The binder covers an exposed strand of its target, an N-acetyltransferase domain-containing protein, along with nearby loops and one face of a helix. It is a 74-residue minibinder whose first strand pairs with the target strand through backbone hydrogen bonds, while its first helix rests against the target helix. All structures and binding effects here come from computation, not experiment.

Target sequence: MYQLYANNDDCLNQALRQKIVAFNSAHFDAERMPLGYQFLGAQKELVAGISGCVFGNWLQINWLWCSELVRGNGLATKLLVALEEAAVELGATKAQLDTLDFQAKPFYEKHGYQVKYQLNNYPRTGTRYFMEKPLI

Starting binder: EIFYIVIYIAFKYQGGYFSFTINSTDDDKAKEIGKAFKKAINESKDENLLKKLMDIKNENSDIDIKIEKIDSIN

Each variant is made from the best design so far and compared with it. Swaps carry forward only where stated.

## Val6Trp+Phe11Tyr

In the binder's strand, Val6 pairs with target Gln38 and packs against Gln38 and Leu40, while Phe11 grazes target Met33. With Val6Trp+Phe11Tyr, the binder is predicted to bind far less strongly. No reliable bound arrangement emerges. Tryptophan may be too bulky here, but the two swaps cannot be judged separately.

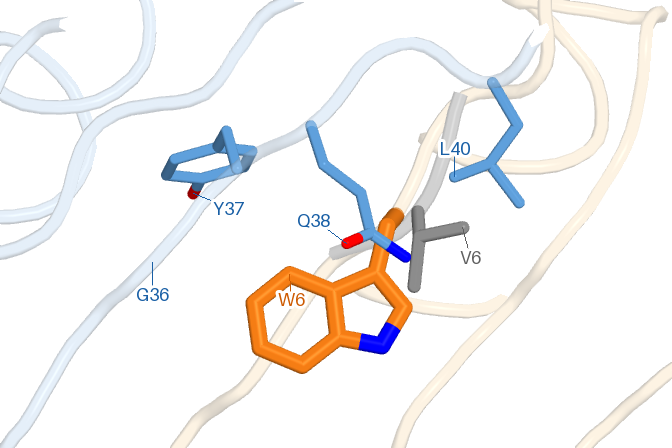
Val6Trp beside target Gly36, Tyr37, Gln38 and Leu40, with the old side chain gray, the new one orange and target residues blue. Throughout, dashed lines are the polar contacts of just the one model drawn; the description keeps to bonds found in a majority of the models.

## Ala10Phe

Ala10, further along the binder's strand, shares a backbone hydrogen bond with target Pro34 and rests against it. With Ala10Phe, the modelled binder holds the target far less firmly. It cannot be placed with confidence, possibly because the ring lacks room where the backbones meet.

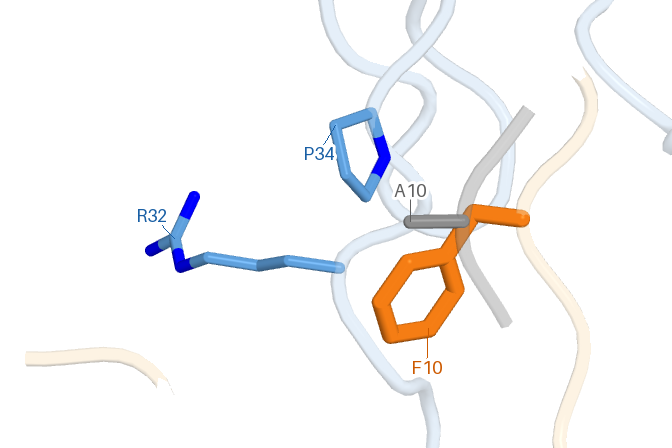
Ala10Phe with target Arg32 and Pro34.

## Ala10Trp

Ala10Trp puts a larger ring in place of the same methyl group against target Pro34. Computationally, this variant binds unfavorably compared with the best design so far. Its placement is also uncertain, and crowding is again a plausible cause.

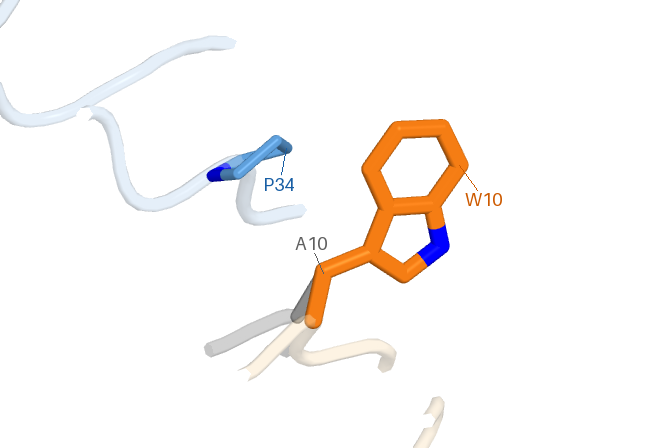
Ala10Trp with target Pro34.

## Lys35Gly

Lys35Gly removes a side chain on the binder's helix that only brushes target Glu89. On this prediction, the swap makes binding about the same. Glycine has no lasting contact with the target, which suggests that the lysine contributes little in this design.

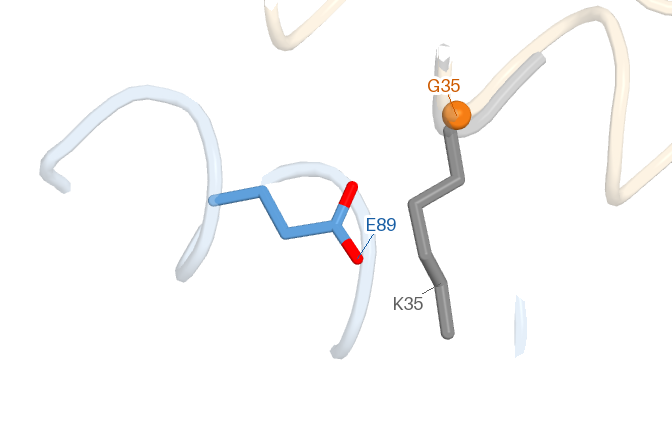
Lys35Gly with target Glu89.

## Phe3Ile

Phe3Ile changes a binder loop residue nestled against target Phe39, Val47, Val70 and Leu75. Set against the best design so far, the variant is nearly indistinguishable in predicted binding. Isoleucine reaches only Phe39, so the ring's wider contacts appear dispensable.

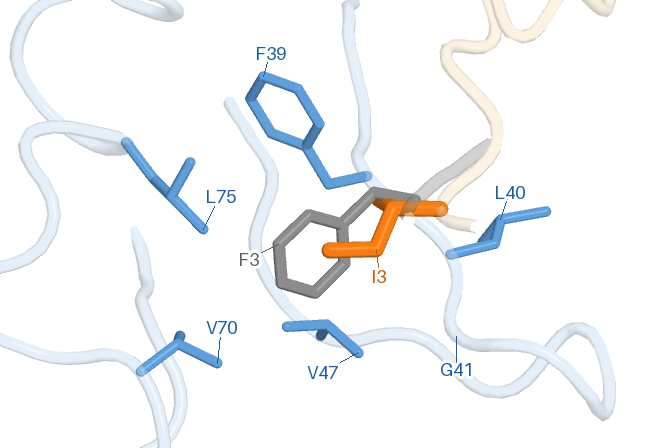
Phe3Ile with target Phe39, Val47, Val70 and Leu75.

## Phe3Leu+Tyr4Phe

Phe3Leu+Tyr4Phe alters that loop residue and its strand neighbor Tyr4, which pairs with target Leu40 and touches Ala42 and Lys44. Modelling suggests that the binder gains affinity, and both swaps are kept.

Leu3 packs against target Phe39 and Leu75, while Phe4 retains the backbone bond and the contact with target Lys44. Leucine may fit this hydrophobic patch more comfortably, although this variant alone cannot assign the credit.

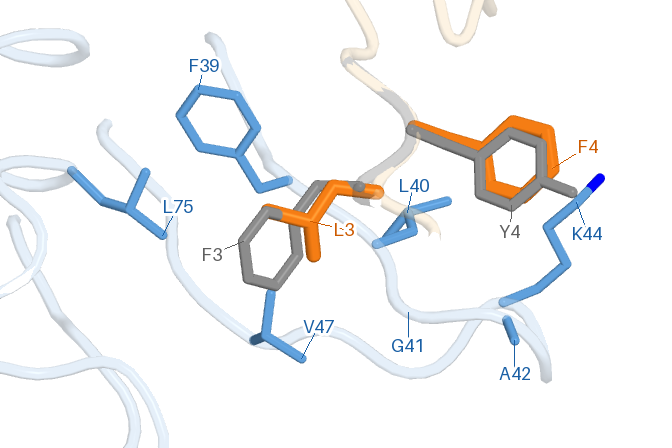
Phe3Leu+Tyr4Phe with target Phe39, Leu40, Lys44 and Leu75.

## Lys31Ile

Lys31Ile replaces a residue on the binder's helix that has no stable contact with the target. Edited this way, the binder is expected to bind far less strongly. The complex has no dependable structure, so contacts do not explain the loss.

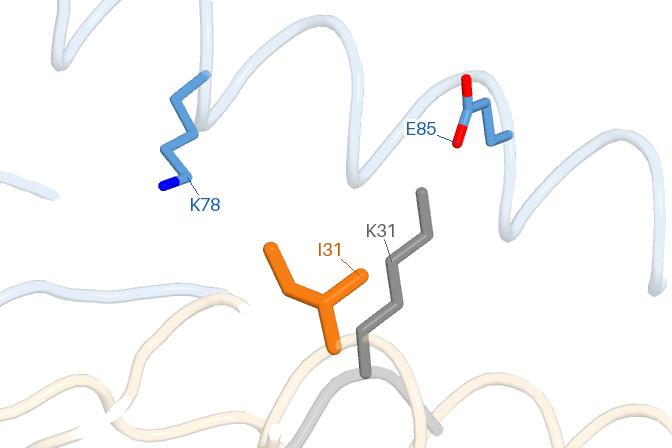
Lys31Ile with target Lys78 and Glu85.

## Asp27Leu

Asp27Leu takes a negative charge off the binder's helix, where the aspartate lightly touches target Phe39 and Lys78. With this swap, the binder holds the target less firmly in the model. Leucine merely skims Lys78, and an acid probably suits that positive neighbor better.

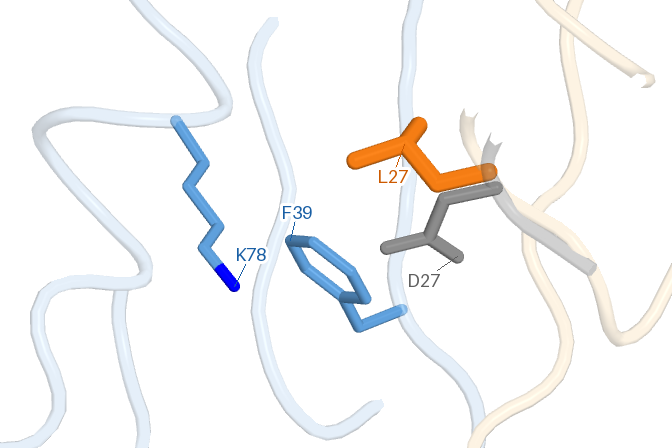
Asp27Leu with target Phe39 and Lys78.

## Ile5Leu

Ile5Leu reshapes a side chain on the binder's strand that lies against target Phe39. The variant's computed binding compares favorably with the best design so far, and the swap carries forward. Leucine touches the same partner, so the contacts leave the gain unexplained. Branching further from the backbone may let it settle better on the ring.

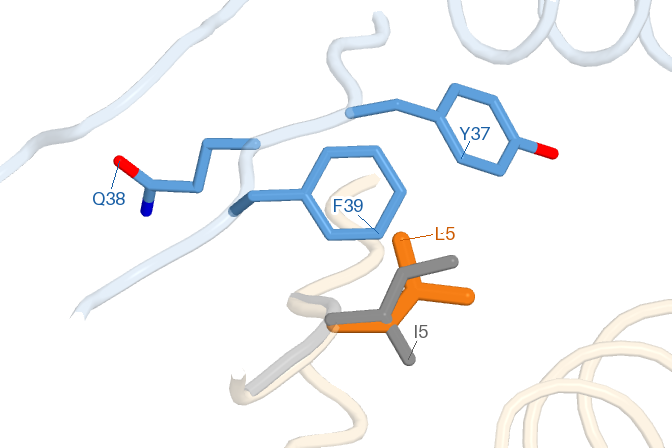
Ile5Leu with target Tyr37, Gln38 and Phe39.

## Val6Leu

Val6Leu lengthens the binder side chain that spans target Gln38 and Leu40. On this prediction, it makes binding much weaker. Leucine keeps the backbone bond and packing with Gln38 but loses Leu40, and binder Leu3 loses contact with target Val47. The site seems to prefer compact valine, whose shape also favors strands.

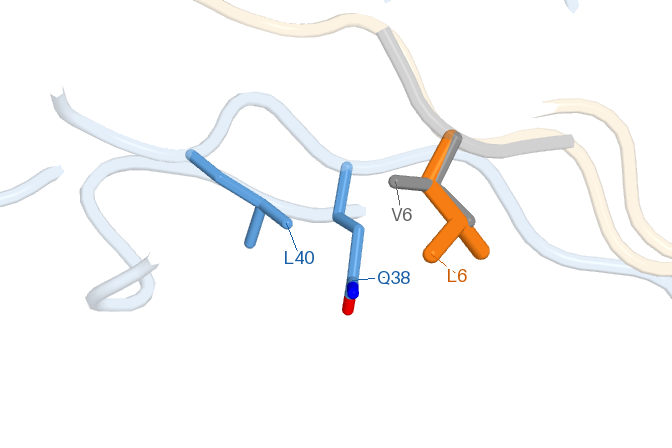
Val6Leu with target Gln38 and Leu40.

## Ala10Leu

Ala10Leu puts a larger aliphatic group where the binder's alanine meets target Pro34. Against the best design so far, its predicted binding is far inferior. No trustworthy pose results, which hints that the trouble here is size rather than aromatic character.

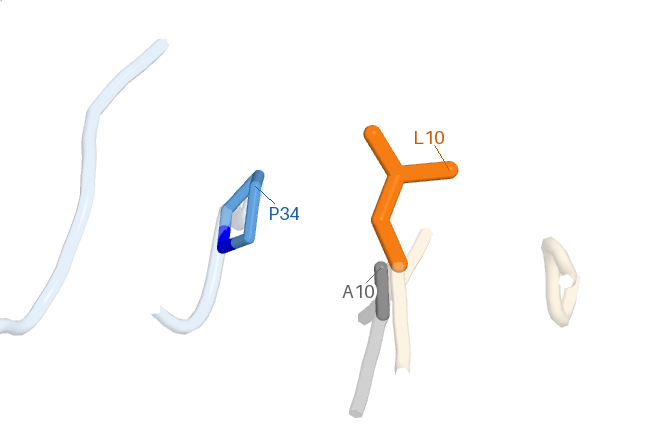
Ala10Leu with target Pro34.

## Lys38Ala

Lys38Ala trims a residue on the binder's helix that packs against target Ala86, Glu89 and Leu90 and forms a salt bridge with Glu89. Modelling suggests a gain in affinity, and the swap is kept.

Alanine gives up the bridge but still touches Glu89 and Leu90. Elsewhere, binder Leu5 now meets target Tyr37, binder Phe11 meets target Met33, and binder Asp27 forms a salt bridge with target Lys78, though binder Phe4 loses packing against target Leu40. The shorter side chain may let the whole binder seat better.

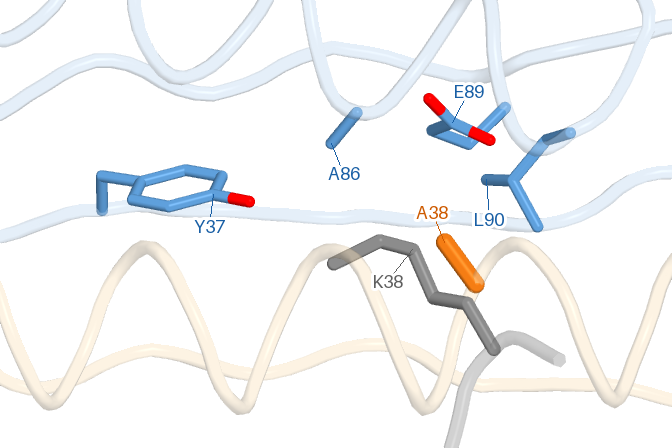
Lys38Ala with target Tyr37, Ala86, Glu89 and Leu90.

## Asp27Pro

Asp27Pro replaces the binder aspartate that now bridges to target Lys78. So edited, the binder is predicted to bind less strongly. Proline makes only glancing contact with target Phe39. As with leucine, the missing charge is a likely cause, and proline may also disturb the helix.

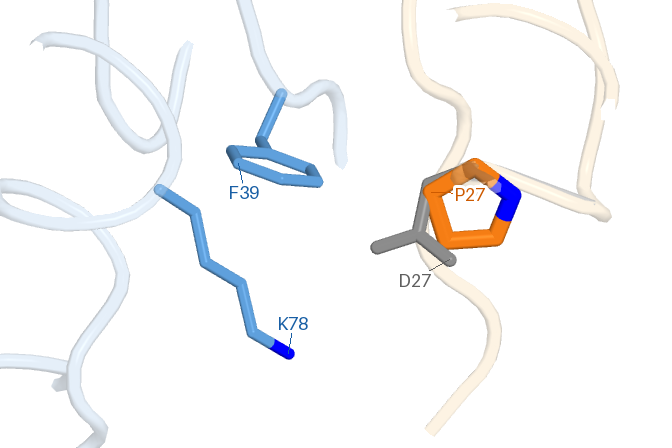
Asp27Pro with target Phe39 and Lys78.

## Lys39Arg

Lys39Arg keeps a positive charge where the binder's helix leans on target Glu89. With arginine, the modelled binder holds the target about as firmly. The packing persists and a salt bridge to Glu89 appears, perhaps worth little because water competes for surface charges.

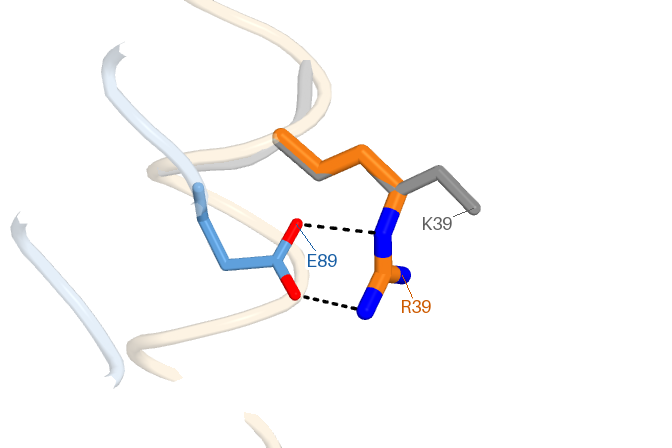
Lys39Arg with target Glu89.

## Ala10Glu

Ala10Glu brings length and charge to the binder position resting on target Pro34. Computationally, this variant binds very unfavorably compared with the best design so far.

Glutamate preserves the backbone bond and packing with Pro34, but binder Ile9, Phe11 and Ile73 lose their respective contacts with target Leu90, Met33 and Arg32. Accommodating a larger residue probably shifts this end of the interface.

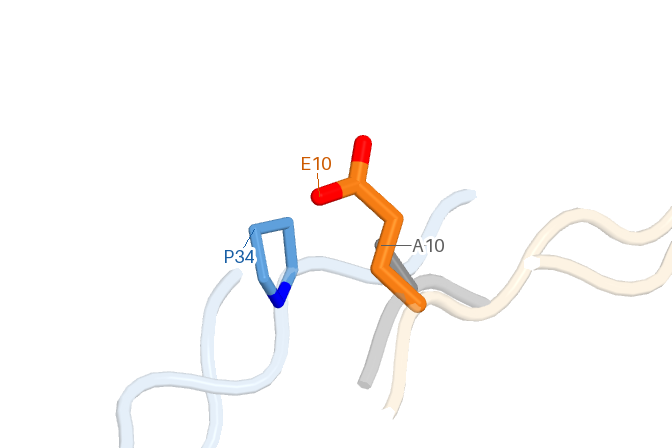
Ala10Glu with target Pro34.

## Phe4Tyr

Phe4Tyr restores the hydroxyl to the binder residue that pairs with target Leu40 and touches Lys44. Set against the best design so far, its predicted binding is essentially the same. Tyrosine keeps those contacts and adds packing against target Leu40 and Gly41. The hydroxyl seems unimportant, pointing to Leu3 as the likelier source of the earlier joint gain.

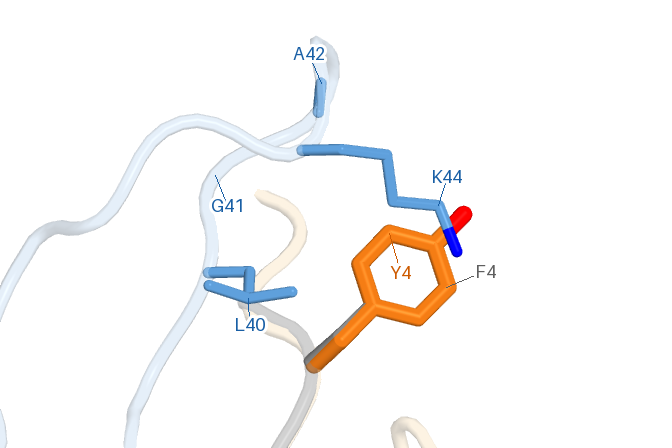
Phe4Tyr with target Leu40, Gly41, Ala42 and Lys44.

## Lys31Ile alongside Leu5 and Ala38

Lys31Ile is now made in a binder carrying Ile5Leu and Lys38Ala, in which Lys31 rests against target Ala82. Modelling suggests that the binder gains affinity, and the swap is kept.

Isoleucine packs against target Lys78 and Ala82. Binder Asp27 gains contact with target Phe39, and binder Asp28 forms a salt bridge with target Lys78, while binder Phe4 and Leu5 lose contact with target Lys44 and Tyr37, respectively. The same swap was strongly disfavored earlier, so the intervening swaps may have positioned the helix where a hydrophobic side chain can reach the target.

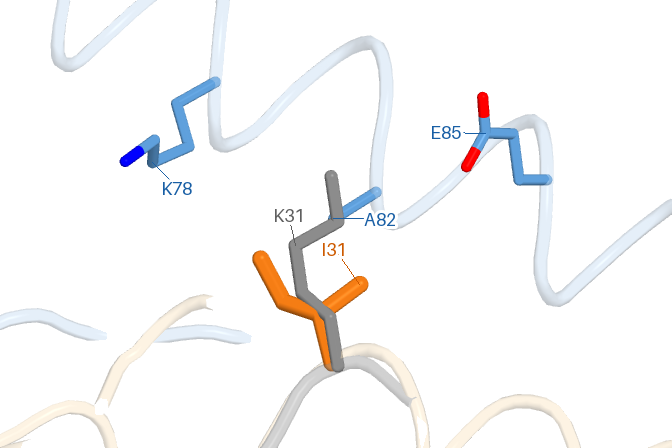
Lys31Ile with target Lys78, Ala82 and Glu85.

## The resulting design

The best design overall carries Phe3Leu+Tyr4Phe+Ile5Leu+Lys31Ile+Lys38Ala. It is predicted to bind far better than the starting binder, and its interface is modelled with confidence.

Final binder: EILFLVIYIAFKYQGGYFSFTINSTDDDKAIEIGKAFAKAINESKDENLLKKLMDIKNENSDIDIKIEKIDSIN

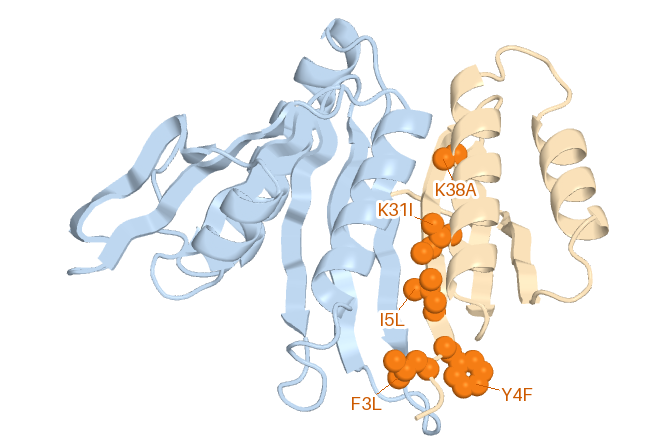
The whole final complex, with the target pale blue, the binder pale orange and side chains that differ from the start as orange spheres.

## What this target wants

The predictions favor a binder strand whose positions 4, 6, 8 and 10 pair with the backbone of target Leu40, Gln38, Gly36 and Pro34. Binder position 6 does best with valine and position 10 with alanine. Around target Phe39, leucine is favored at binder position 5 and probably at 3, while position 4 accepts phenylalanine or tyrosine.

On the binder's helix, the predictions favor alanine at 38 against target Glu89 and Leu90, and aspartate at 27 near target Lys78. Isoleucine at 31, facing target Lys78 and Ala82, helps only in the design that already has Leu5 and Ala38. The swaps tried at binder positions 35 and 39 make little difference. The predictions argue against enlarging positions 6 or 10, removing the acid at 27, or assuming that an extra salt bridge means tighter binding.